The target is phosphoribosyl-ATP pyrophosphatase from Pseudomonadota.

Target sequence: MSEFDALLKELYELVRERKDSGMNNSYTAALFKKGRSRIAQKVGEEAVETVIAAMKGDKKELIDESADLMFHLFVLLAEADVTLDEVIYELQKRRMKRDNDRD

Starting nanobody, numbered sequentially along its chain: QVQLQESGGGLVQPGGSLRLSCAASGRTPYKFTDGWFRQAPGKGREFVASITNRFGTTDYTDSVKGRFTISRDNAKNTMYLQMNNLKPEDTATYYCARIENNYGYEDPEDYDHWGQGTQVTVSS

The predicted pose of the binder on its target:
């Protein structure tokens, strides 16, 4: 397992912990209390901000908005009980198909 | 840094209306959340409402839903709280506050900058 894979898994597990703990004063816990529609809204908002930052050519904003987008996507996955491993497996399946097609 | 200044507080009878303003001066970040908090005597600071600058997403504490409306005039860098159908339990000092990274809405510890407060008194 690469260091990058381990870091992503750790971030997702932190998001899971906030869902399970029910802490009232955590932003992440507040998102889970608001529910799926608010979490999905945040994913959409951060995706738009990422596109805007990219079109402006603002590297700092693009990094910030990409991190926000990834975070809220993990919250959405956790809310829907979709594991990060399931998403990673799908991406790997697609990679193996592309490699086979090149042959 | 940003400086925040509230205005528009006062004495009003139950059922009345007030409009609070929070004027911001200084540096304006690309992305931020503005919020209203209130503090009654002997109580902690309570979340009232928040609004994001980029998409105008609003949130309200349950006791004010349907009566209070938060809004922003981005050109004036000013946030407003329209308070209708005021009740004695709305009596408090009202503070505006700002988060520069758009995270958080109800936790006062997430807010980076605070105004000095404006008094709202609802009494017959």
């Amino acid at each position: 397992m690469s260091e990058f894979d381990a870091l992503l898994k750790e971030l997702y597990e932190l998001v899971r912990e906030r869902k399970d703990s029910g802490m009232n004063n955590s932003y992440t816990a507040a998102l889970f209390k608001k529910g799926r529609s608010r979490i999905a809204q945040k994913v959409g908002e951060e995706a738009v901000e990422t596109v805007i930052a990219a079109m402006k050519g603002d590297k700092k904003e693009l990094i910030d908005e990409s991190a926000d987008l990834m975070f809220h996507l993990f919250v959405l996955l956790a809310e829907a009980d979709v594991t990060l491993d399931e998403v990673i497996y799908e991406l790997q399946k697609r990679r193996m198909k592309r490699d086979n097609d090149r042959d | 840094q940003v400086q925040l200044q509230e205005s528009g507080g006062g004495l009003v009878q139950p059922g009345g209306s007030l409009r609070l303003s929070c004027a911001a001066s200084g540096r304006t970040p690309y992305k931020f959340t503005d919020g209203w908090f209130r503090q009654a005597p002997g109580k902690g600071r309570e979340f009232v409402a928040s609004i994001t600058n980029r998409f105008g997403t609003t949130d309200y504490t349950d006791s004010v839903k349907g009566r209070f409306t938060i809004s922003r005039d981005n050109a004036k860098n000013t946030m407003y709280l329209q308070m209708n159908n005021l009740k004695p339990e709305d009596t408090a000092t009202y503070y505006c506050a700002r988060i520069e990274n758009n995270y958080g809405y109800e936790d006062p510890e997430d807010y980076d900058h605070w105004g000095q407060g404006t008094q709202v008194t609802v009494s017959s």

All structures and effects on binding described here come from computation, and none has been measured.

## Candidate 1

Lys31→Arg, in CDR1, leaves predicted affinity essentially unchanged. The lysine forms salt bridges with the target's Glu46, Glu65 and Asp68, and arginine forms the same ones. This acidic cluster appears to accept either positive side chain. The starting design remains the current lead.

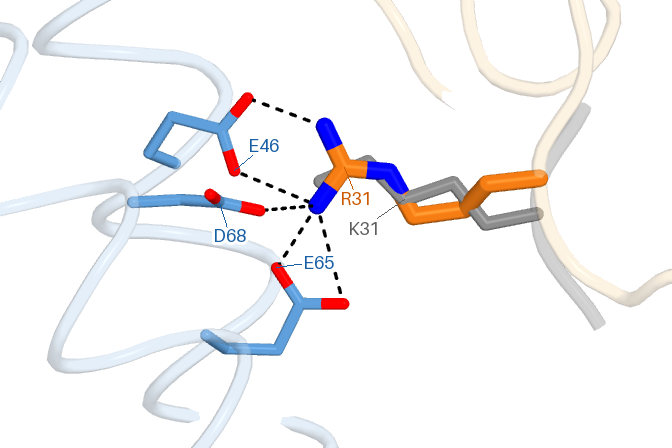
Lys31→Arg near Glu46, Glu65 and Asp68, with the old side chain in gray, the new one in orange and target residues in blue. The close-ups each come from a single predicted structure, whose polar contacts are dashed; the text goes by what most predictions agree on, which may be fewer bonds.

## Candidate 2

With Tyr30→Gln + Phe55→Asn, predicted affinity decreases sharply. In the current lead, CDR1's Tyr30 hydrogen-bonds to target Glu49 and rests against Glu61, while CDR2's Phe55 lies against target Glu45, Val48 and Glu49. The variant cannot be placed reliably, so its contacts are unknown. A small polar asparagine may be a poor cover for valine and the glutamates' carbon stems, but either substitution could be responsible.

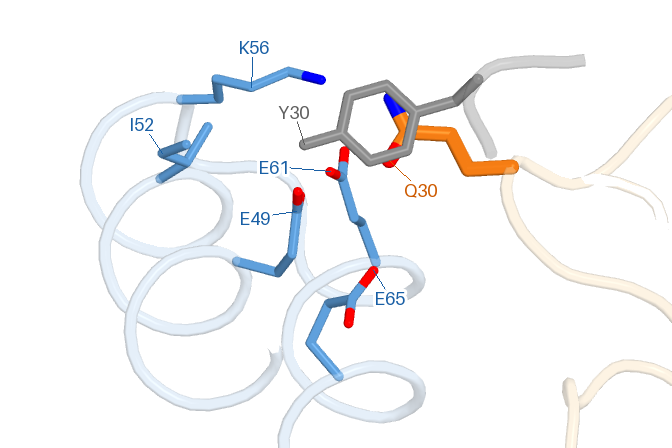
Tyr30→Gln, with target Glu49, Ile52, Lys56, Glu61 and Glu65.

## Candidate 3

Tyr30→Phe + Phe55→Met ranks lower than the current lead. Position 30 loses the hydroxyl that can bond to target Glu49, and position 55 trades a flat ring for a flexible chain. The modelled binding position is again uncertain. Keeping both side chains hydrophobic is apparently not enough.

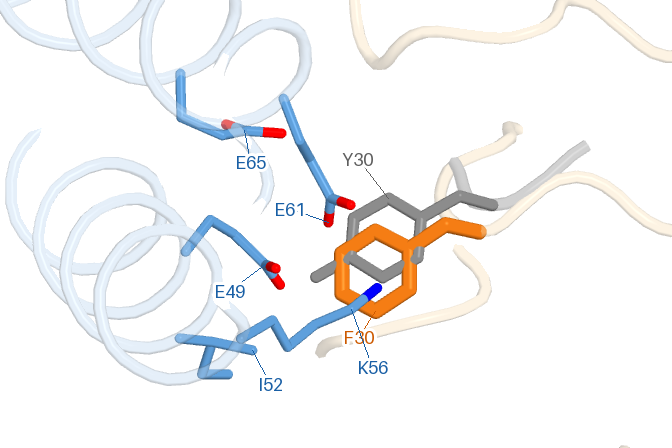
Tyr30→Phe, with target Glu49, Ile52, Lys56, Glu61 and Glu65.

## Candidate 4

Tyr30→Glu + Asp59→Arg is much less likely to bind, by the model. CDR2's Asp59 forms salt bridges with the target's Lys34 and Arg38, and arginine would bring a positive charge to that positive pair. Glu30 would likewise face the negative Glu49 and Glu61. Repulsion at either site is plausible, though no dependable structure emerges to confirm it.

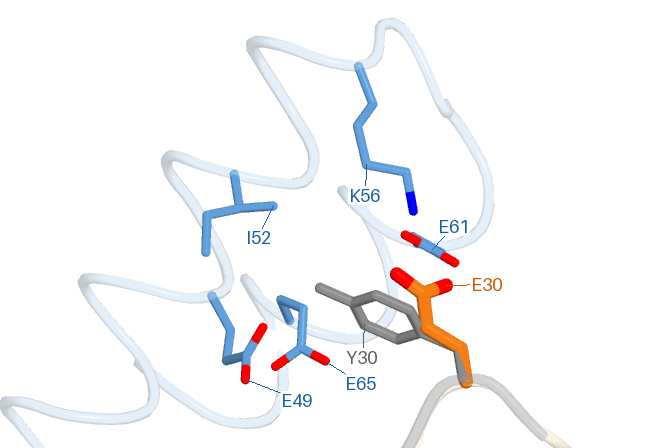
Tyr30→Glu laid onto the earlier design's pose, with target Glu49, Ile52, Lys56, Glu61 and Glu65.

## Candidate 5

Arg54→Asn + Asp59→Asn is expected to hurt binding. Both CDR2 residues make salt bridges in the current lead, Arg54 with target Glu49 and Asp59 with target Lys34 and Arg38. Asparagine can hydrogen-bond but has no charge, which may explain the loss. The variant's placement is too uncertain to say which site matters more.

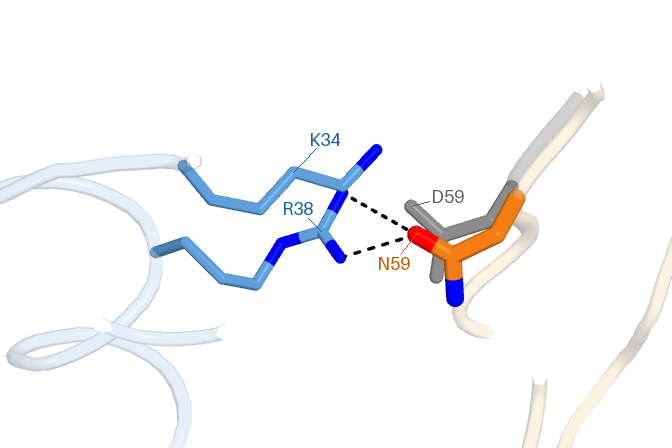
Asp59→Asn beside target Lys34 and Arg38.

## Candidate 6

Predicted affinity is far lower for Phe55→Leu + Thr57→Phe. CDR2's Thr57 hydrogen-bonds to the target's Gln41 and Glu45, which a phenylalanine side chain cannot do, and leucine offers target Val48 less surface than the original ring. The model finds no convincing arrangement for the complex.

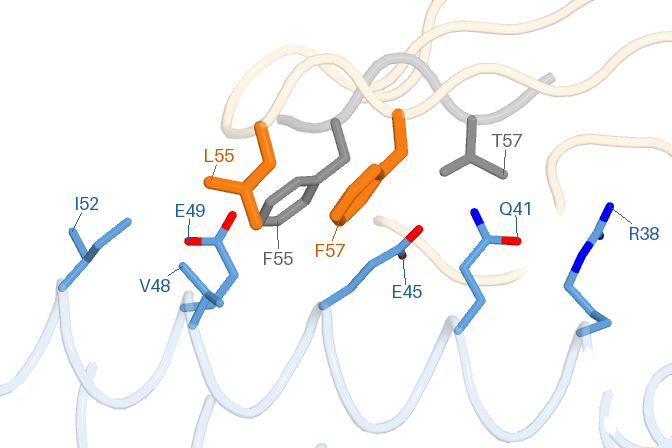
Phe55→Leu + Thr57→Phe, with target Arg38, Gln41, Glu45, Val48, Glu49 and Ile52.

## Candidate 7

Arg54→Asp + Tyr103→Leu ranks far below the current lead. Aspartate puts a negative charge where arginine paired with target Glu49. In CDR3, leucine replaces a tyrosine that lies against target Tyr27, Asp68 and His72 and hydrogen-bonds to Asp68. The charge reversal is a reasonable suspect, but the new contacts are unresolved and neither substitution is tested alone.

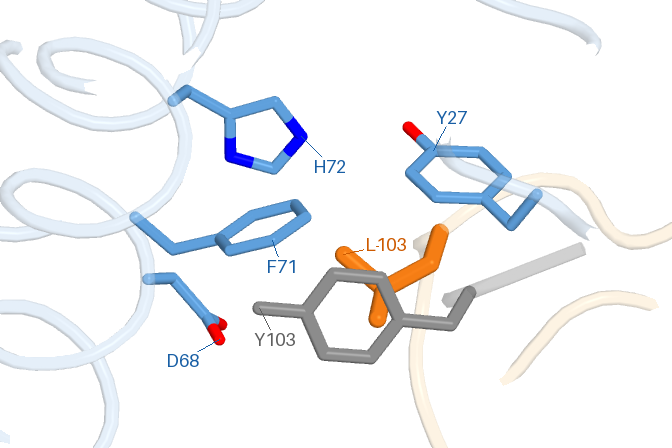
Tyr103→Leu, with target Tyr27, Asp68, Phe71 and His72.

## Candidate 8

For Phe55→Leu + Thr57→Ser, predicted affinity decreases, and the binding position is poorly defined. The drop is smaller than in candidate 6, which shares Leu55. This suggests that position 57 suits a small hydroxyl side chain better than a bulky ring, perhaps because it can still bond to target Gln41 and Glu45.

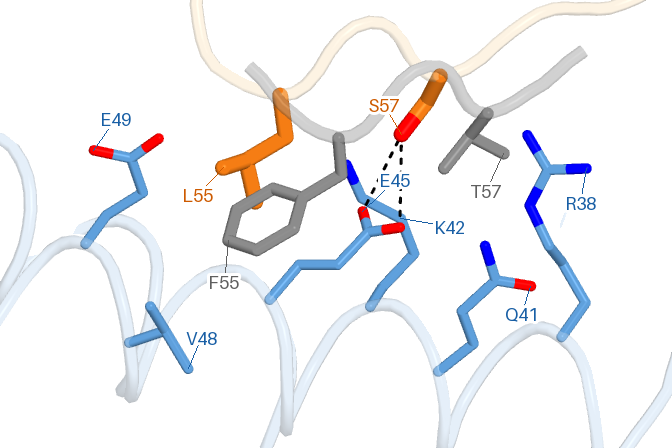
Phe55→Leu + Thr57→Ser, with target Arg38, Gln41, Lys42, Glu45, Val48 and Glu49.

## Candidate 9

Tyr103→Ile + Asp107→Gly ranks about level with the current lead. Isoleucine keeps the contact with target Tyr27 but gives up Asp68 and His72, and glycine loses Asp107's contact with target Asn25. These CDR3 interactions seem to contribute little overall. The starting design stays in place.

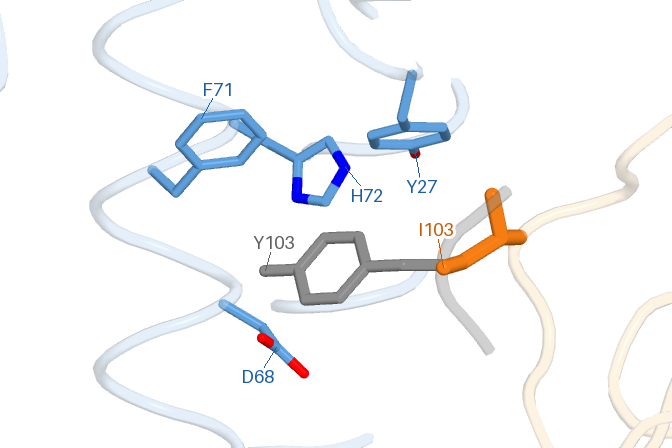
Tyr103→Ile, with target Tyr27, Asp68, Phe71 and His72.

## Candidate 10

Tyr30→Met + Thr58→Glu makes no clear difference to predicted affinity. Methionine drops the tyrosine's contacts with target Glu49 and Glu61 and only grazes target Lys56. Position 58, in CDR2, brushes target Arg38 both before and after. Unless Glu58 offsets a loss, Tyr30 is dispensable, which points toward Phe55 as the more sensitive position in candidates 2 and 3.

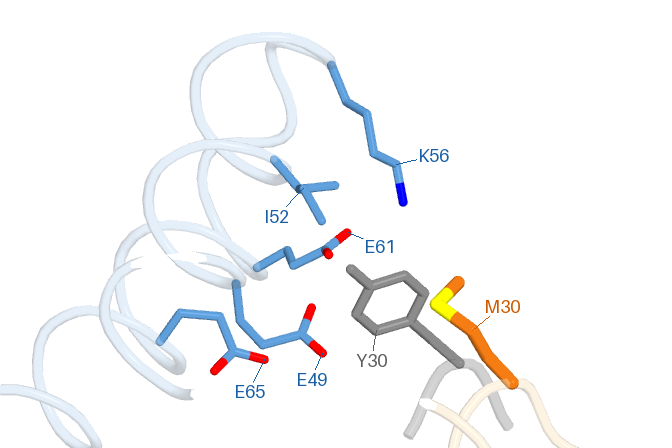
Tyr30→Met, with target Glu49, Ile52, Lys56, Glu61 and Glu65.

## Candidate 11

Asp59→Val causes a large decrease in predicted affinity. Valine cannot form the salt bridges to target Lys34 and Arg38, and the model no longer settles on a trustworthy complex. Because this substitution comes alone, it identifies Asp59 as important, probably for its charge pairing.

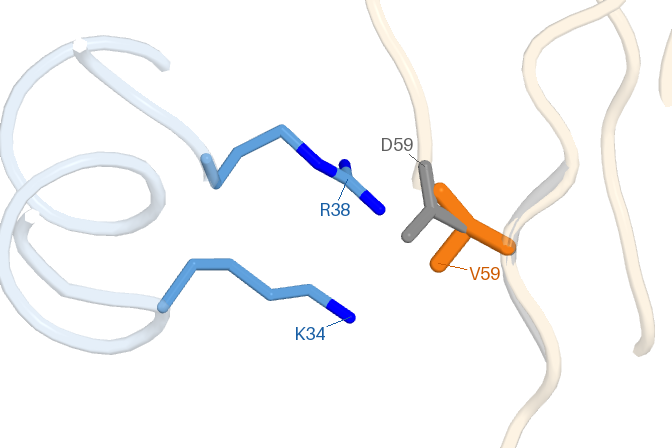
Asp59→Val laid onto the earlier design's pose, beside target Lys34 and Arg38.

## Candidate 12

Predicted affinity increases with Tyr30→Arg + Asp107→Tyr. Where tyrosine offered a hydrogen bond to target Glu49, Arg30 forms salt bridges with Glu49, Glu61 and Glu65 while still resting against Glu61. A long, positive side chain is a natural match for these acids. Tyr107 keeps the contact with target Asn25 and adds a hydrogen bond to the backbone of Asn24. Either substitution may supply the gain, and both carry forward in the new lead.

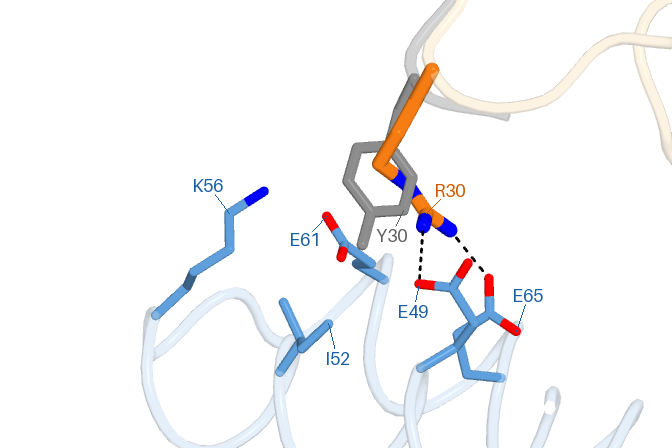
Tyr30→Arg, with target Glu49, Ile52, Lys56, Glu61 and Glu65.

## Candidate 13

Tyr103→Arg + Gly104→Asn ranks higher than the current lead. Arg103 stays against target Tyr27, leaves His72 and turns the hydrogen bond with Asp68 into a salt bridge. Asn104 only skims target Tyr27 and Arg38. Nearby, the backbone of binder Asn102 gains a hydrogen bond to target Lys42, while binder Tyr105 loses contact with target Lys34. The benefit may come from the charge pair or from a shift in CDR3. This candidate becomes the current lead.

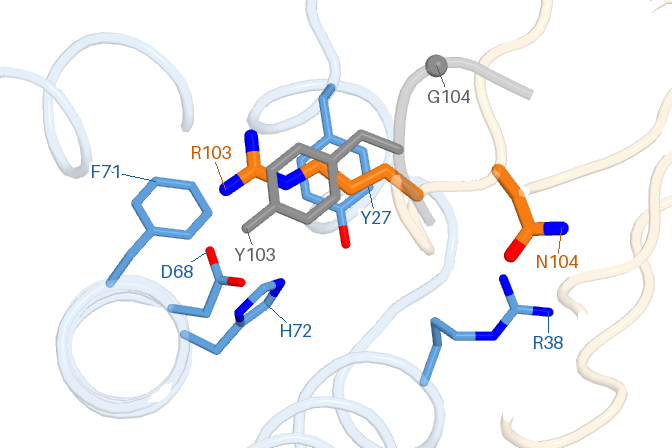
Tyr103→Arg + Gly104→Asn, with target Tyr27, Arg38, Asp68, Phe71 and His72.

## Candidate 14

Ile99→Met is expected neither to help nor to hurt. This CDR3 position has no consistent contact with the target as either residue, so exchanging hydrophobic side chains plausibly matters little. The current lead keeps isoleucine.

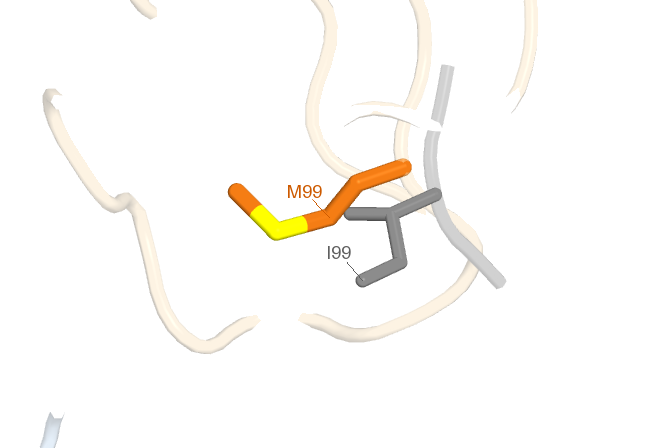
Ile99→Met, with no target residue close enough to be drawn.

## Candidate 15

Glu100→Pro is more likely to bind, by the model. Neither residue engages the target consistently, but the contacts of neighbors in CDR3 change. Binder Asn102 now lies against target Tyr27 and hydrogen-bonds to it, and its side chain takes over from its backbone in bonding to target Lys42. Binder Arg103 loses its Asp68 salt bridge and most of its contact with Tyr27.

Proline restricts the backbone and may hold the loop in a shape that favors Asn102, although removing a negative charge could also help. The substitution joins the current lead.

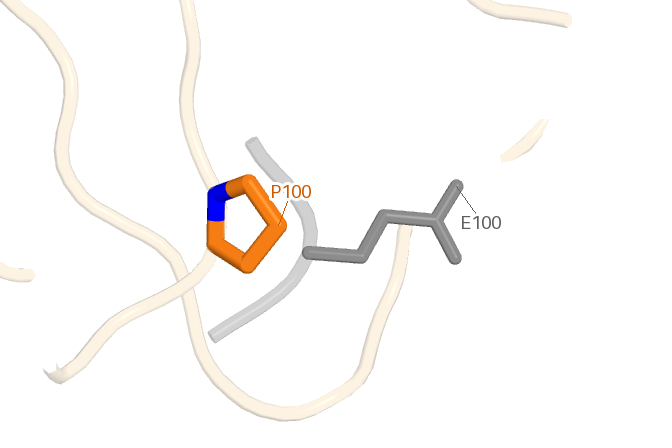
Glu100→Pro, with no target residue close enough to be drawn.

## Candidate 16

With Asn102→His, predicted affinity is lower. Asn102 hydrogen-bonds to the target's Tyr27, Lys42, Glu46 and Asp68, whereas histidine makes only glancing contact with Tyr27 and Lys42. Binder Asn104 also loses a hydrogen bond to the backbone of target Asn25, and binder Lys31 shifts its packing from Glu65 to Glu49. Arg103 recovers its contacts with target Tyr27 and Asp68, apparently without compensating. The ring may fit this polar site less well than a compact amide.

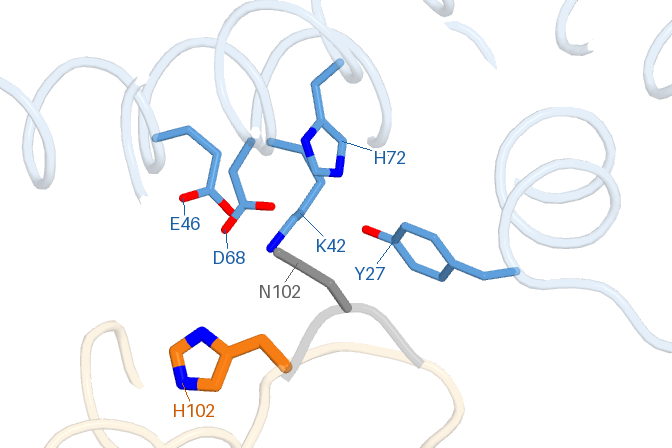
Asn102→His, with target Tyr27, Lys42, Glu46, Asp68 and His72.

## Candidate 17

Tyr105→Ile leaves the ranking about where it was. The CDR3 tyrosine hydrogen-bonds to target Arg38, and isoleucine makes no lasting contact in its place. That bond appears to add little, perhaps because binder Asp59 already pairs with the same arginine. The current lead retains Tyr105.

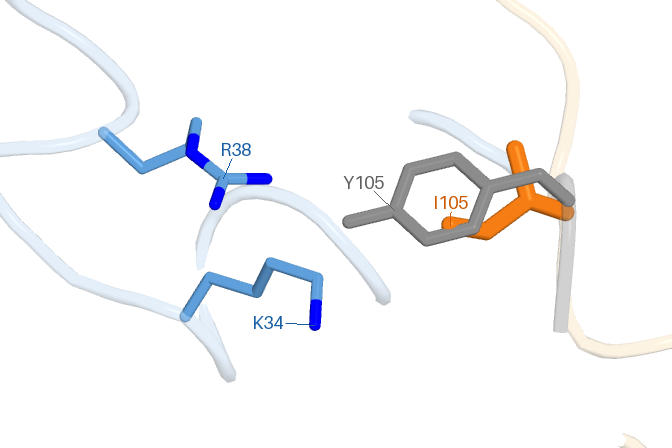
Tyr105→Ile beside target Lys34 and Arg38.

## Candidate 18

Asn102→Leu is expected to weaken binding. Leucine, close to asparagine in size, still lies against target Tyr27 but loses the hydrogen bonds to Tyr27, Lys42, Glu46 and Asp68. Together with the histidine result, this suggests that the site needs an amide's ability to donate and accept hydrogen bonds in a small space.

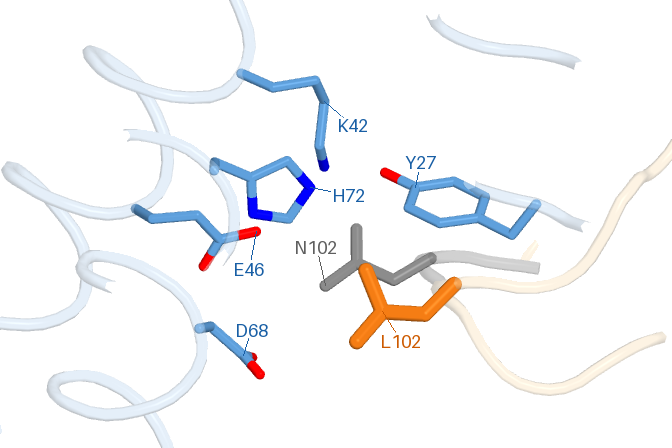
Asn102→Leu, with target Tyr27, Lys42, Glu46, Asp68 and His72.

## Candidate 19

Asp59→Glu + Arg103→Glu ranks much lower than the current lead. Glu59 preserves the salt bridges with target Lys34 and Arg38. Whereas Arg103 only brushes target Tyr27, Glu103 rests against it, hydrogen-bonds to it and pairs with target Lys42, but also comes close to the like-charged Glu46. Binder Asn102 loses its Tyr27 contacts and reaches Lys42 only through its backbone. Repulsion and the displacement of Asn102 may outweigh the new bonds, though a cost from the longer Glu59 cannot be excluded.

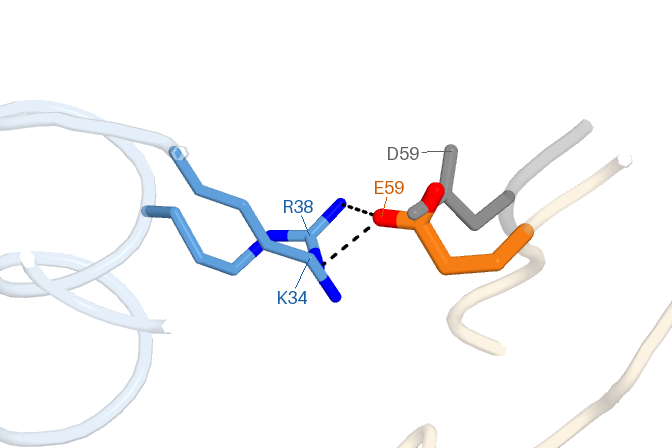
Asp59→Glu beside target Lys34 and Arg38.

## The final design

The best design overall is candidate 15, which carries Tyr30→Arg + Glu100→Pro + Tyr103→Arg + Gly104→Asn + Asp107→Tyr. Its predicted affinity is far higher than that of the starting nanobody, and the modelled interface is moderately confident.

Final sequence: QVQLQESGGGLVQPGGSLRLSCAASGRTPRKFTDGWFRQAPGKGREFVASITNRFGTTDYTDSVKGRFTISRDNAKNTMYLQMNNLKPEDTATYYCARIPNNRNYEYPEDYDHWGQGTQVTVSS

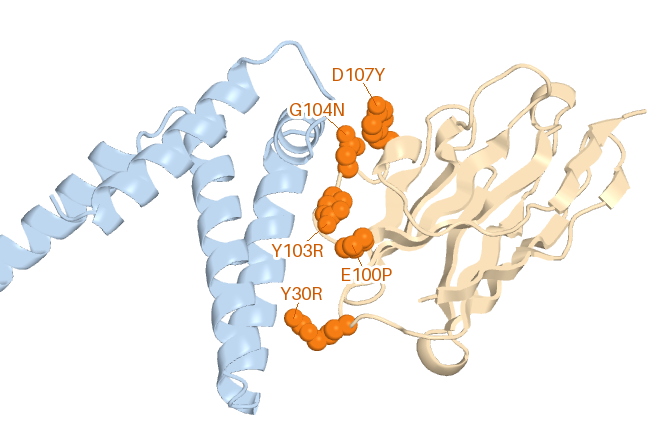
The final complex, with the target in pale blue, the binder in pale orange and side chains that differ from the start as orange spheres.

## What this target wants

The predictions favor a binder that matches the charges on the target's helices. Positive side chains at binder positions 30, 31 and 54 meet the acidic surface of Glu46, Glu49, Glu61, Glu65 and Asp68, with lysine or arginine serving at 31. The target's basic Lys34 and Arg38 call for aspartate at binder position 59, with Glu106 also reaching Lys34. The binder's Phe55 covers target Val48 and nearby glutamates, and its small, polar Thr57 bonds to Gln41 and Glu45. Both look worth keeping, although neither is changed alone.

In CDR3, the model prefers asparagine at 102, bonded to target Tyr27, Lys42, Glu46 and Asp68, and proline at 100, which probably shapes the loop. Binder Asn104 bonds to the backbone of target Asn24 and Asn25, while positions 99 and 105 tolerate the hydrophobic replacements tried.

The predictions argue against removing the charge at 59, replacing Asn102 with histidine or leucine, and putting a bulky ring at 57. With less certainty, since the evidence comes from paired substitutions, they also discourage losing the ring at 55 or placing acidic residues at 30, 54 or 103, close to the target's own acids.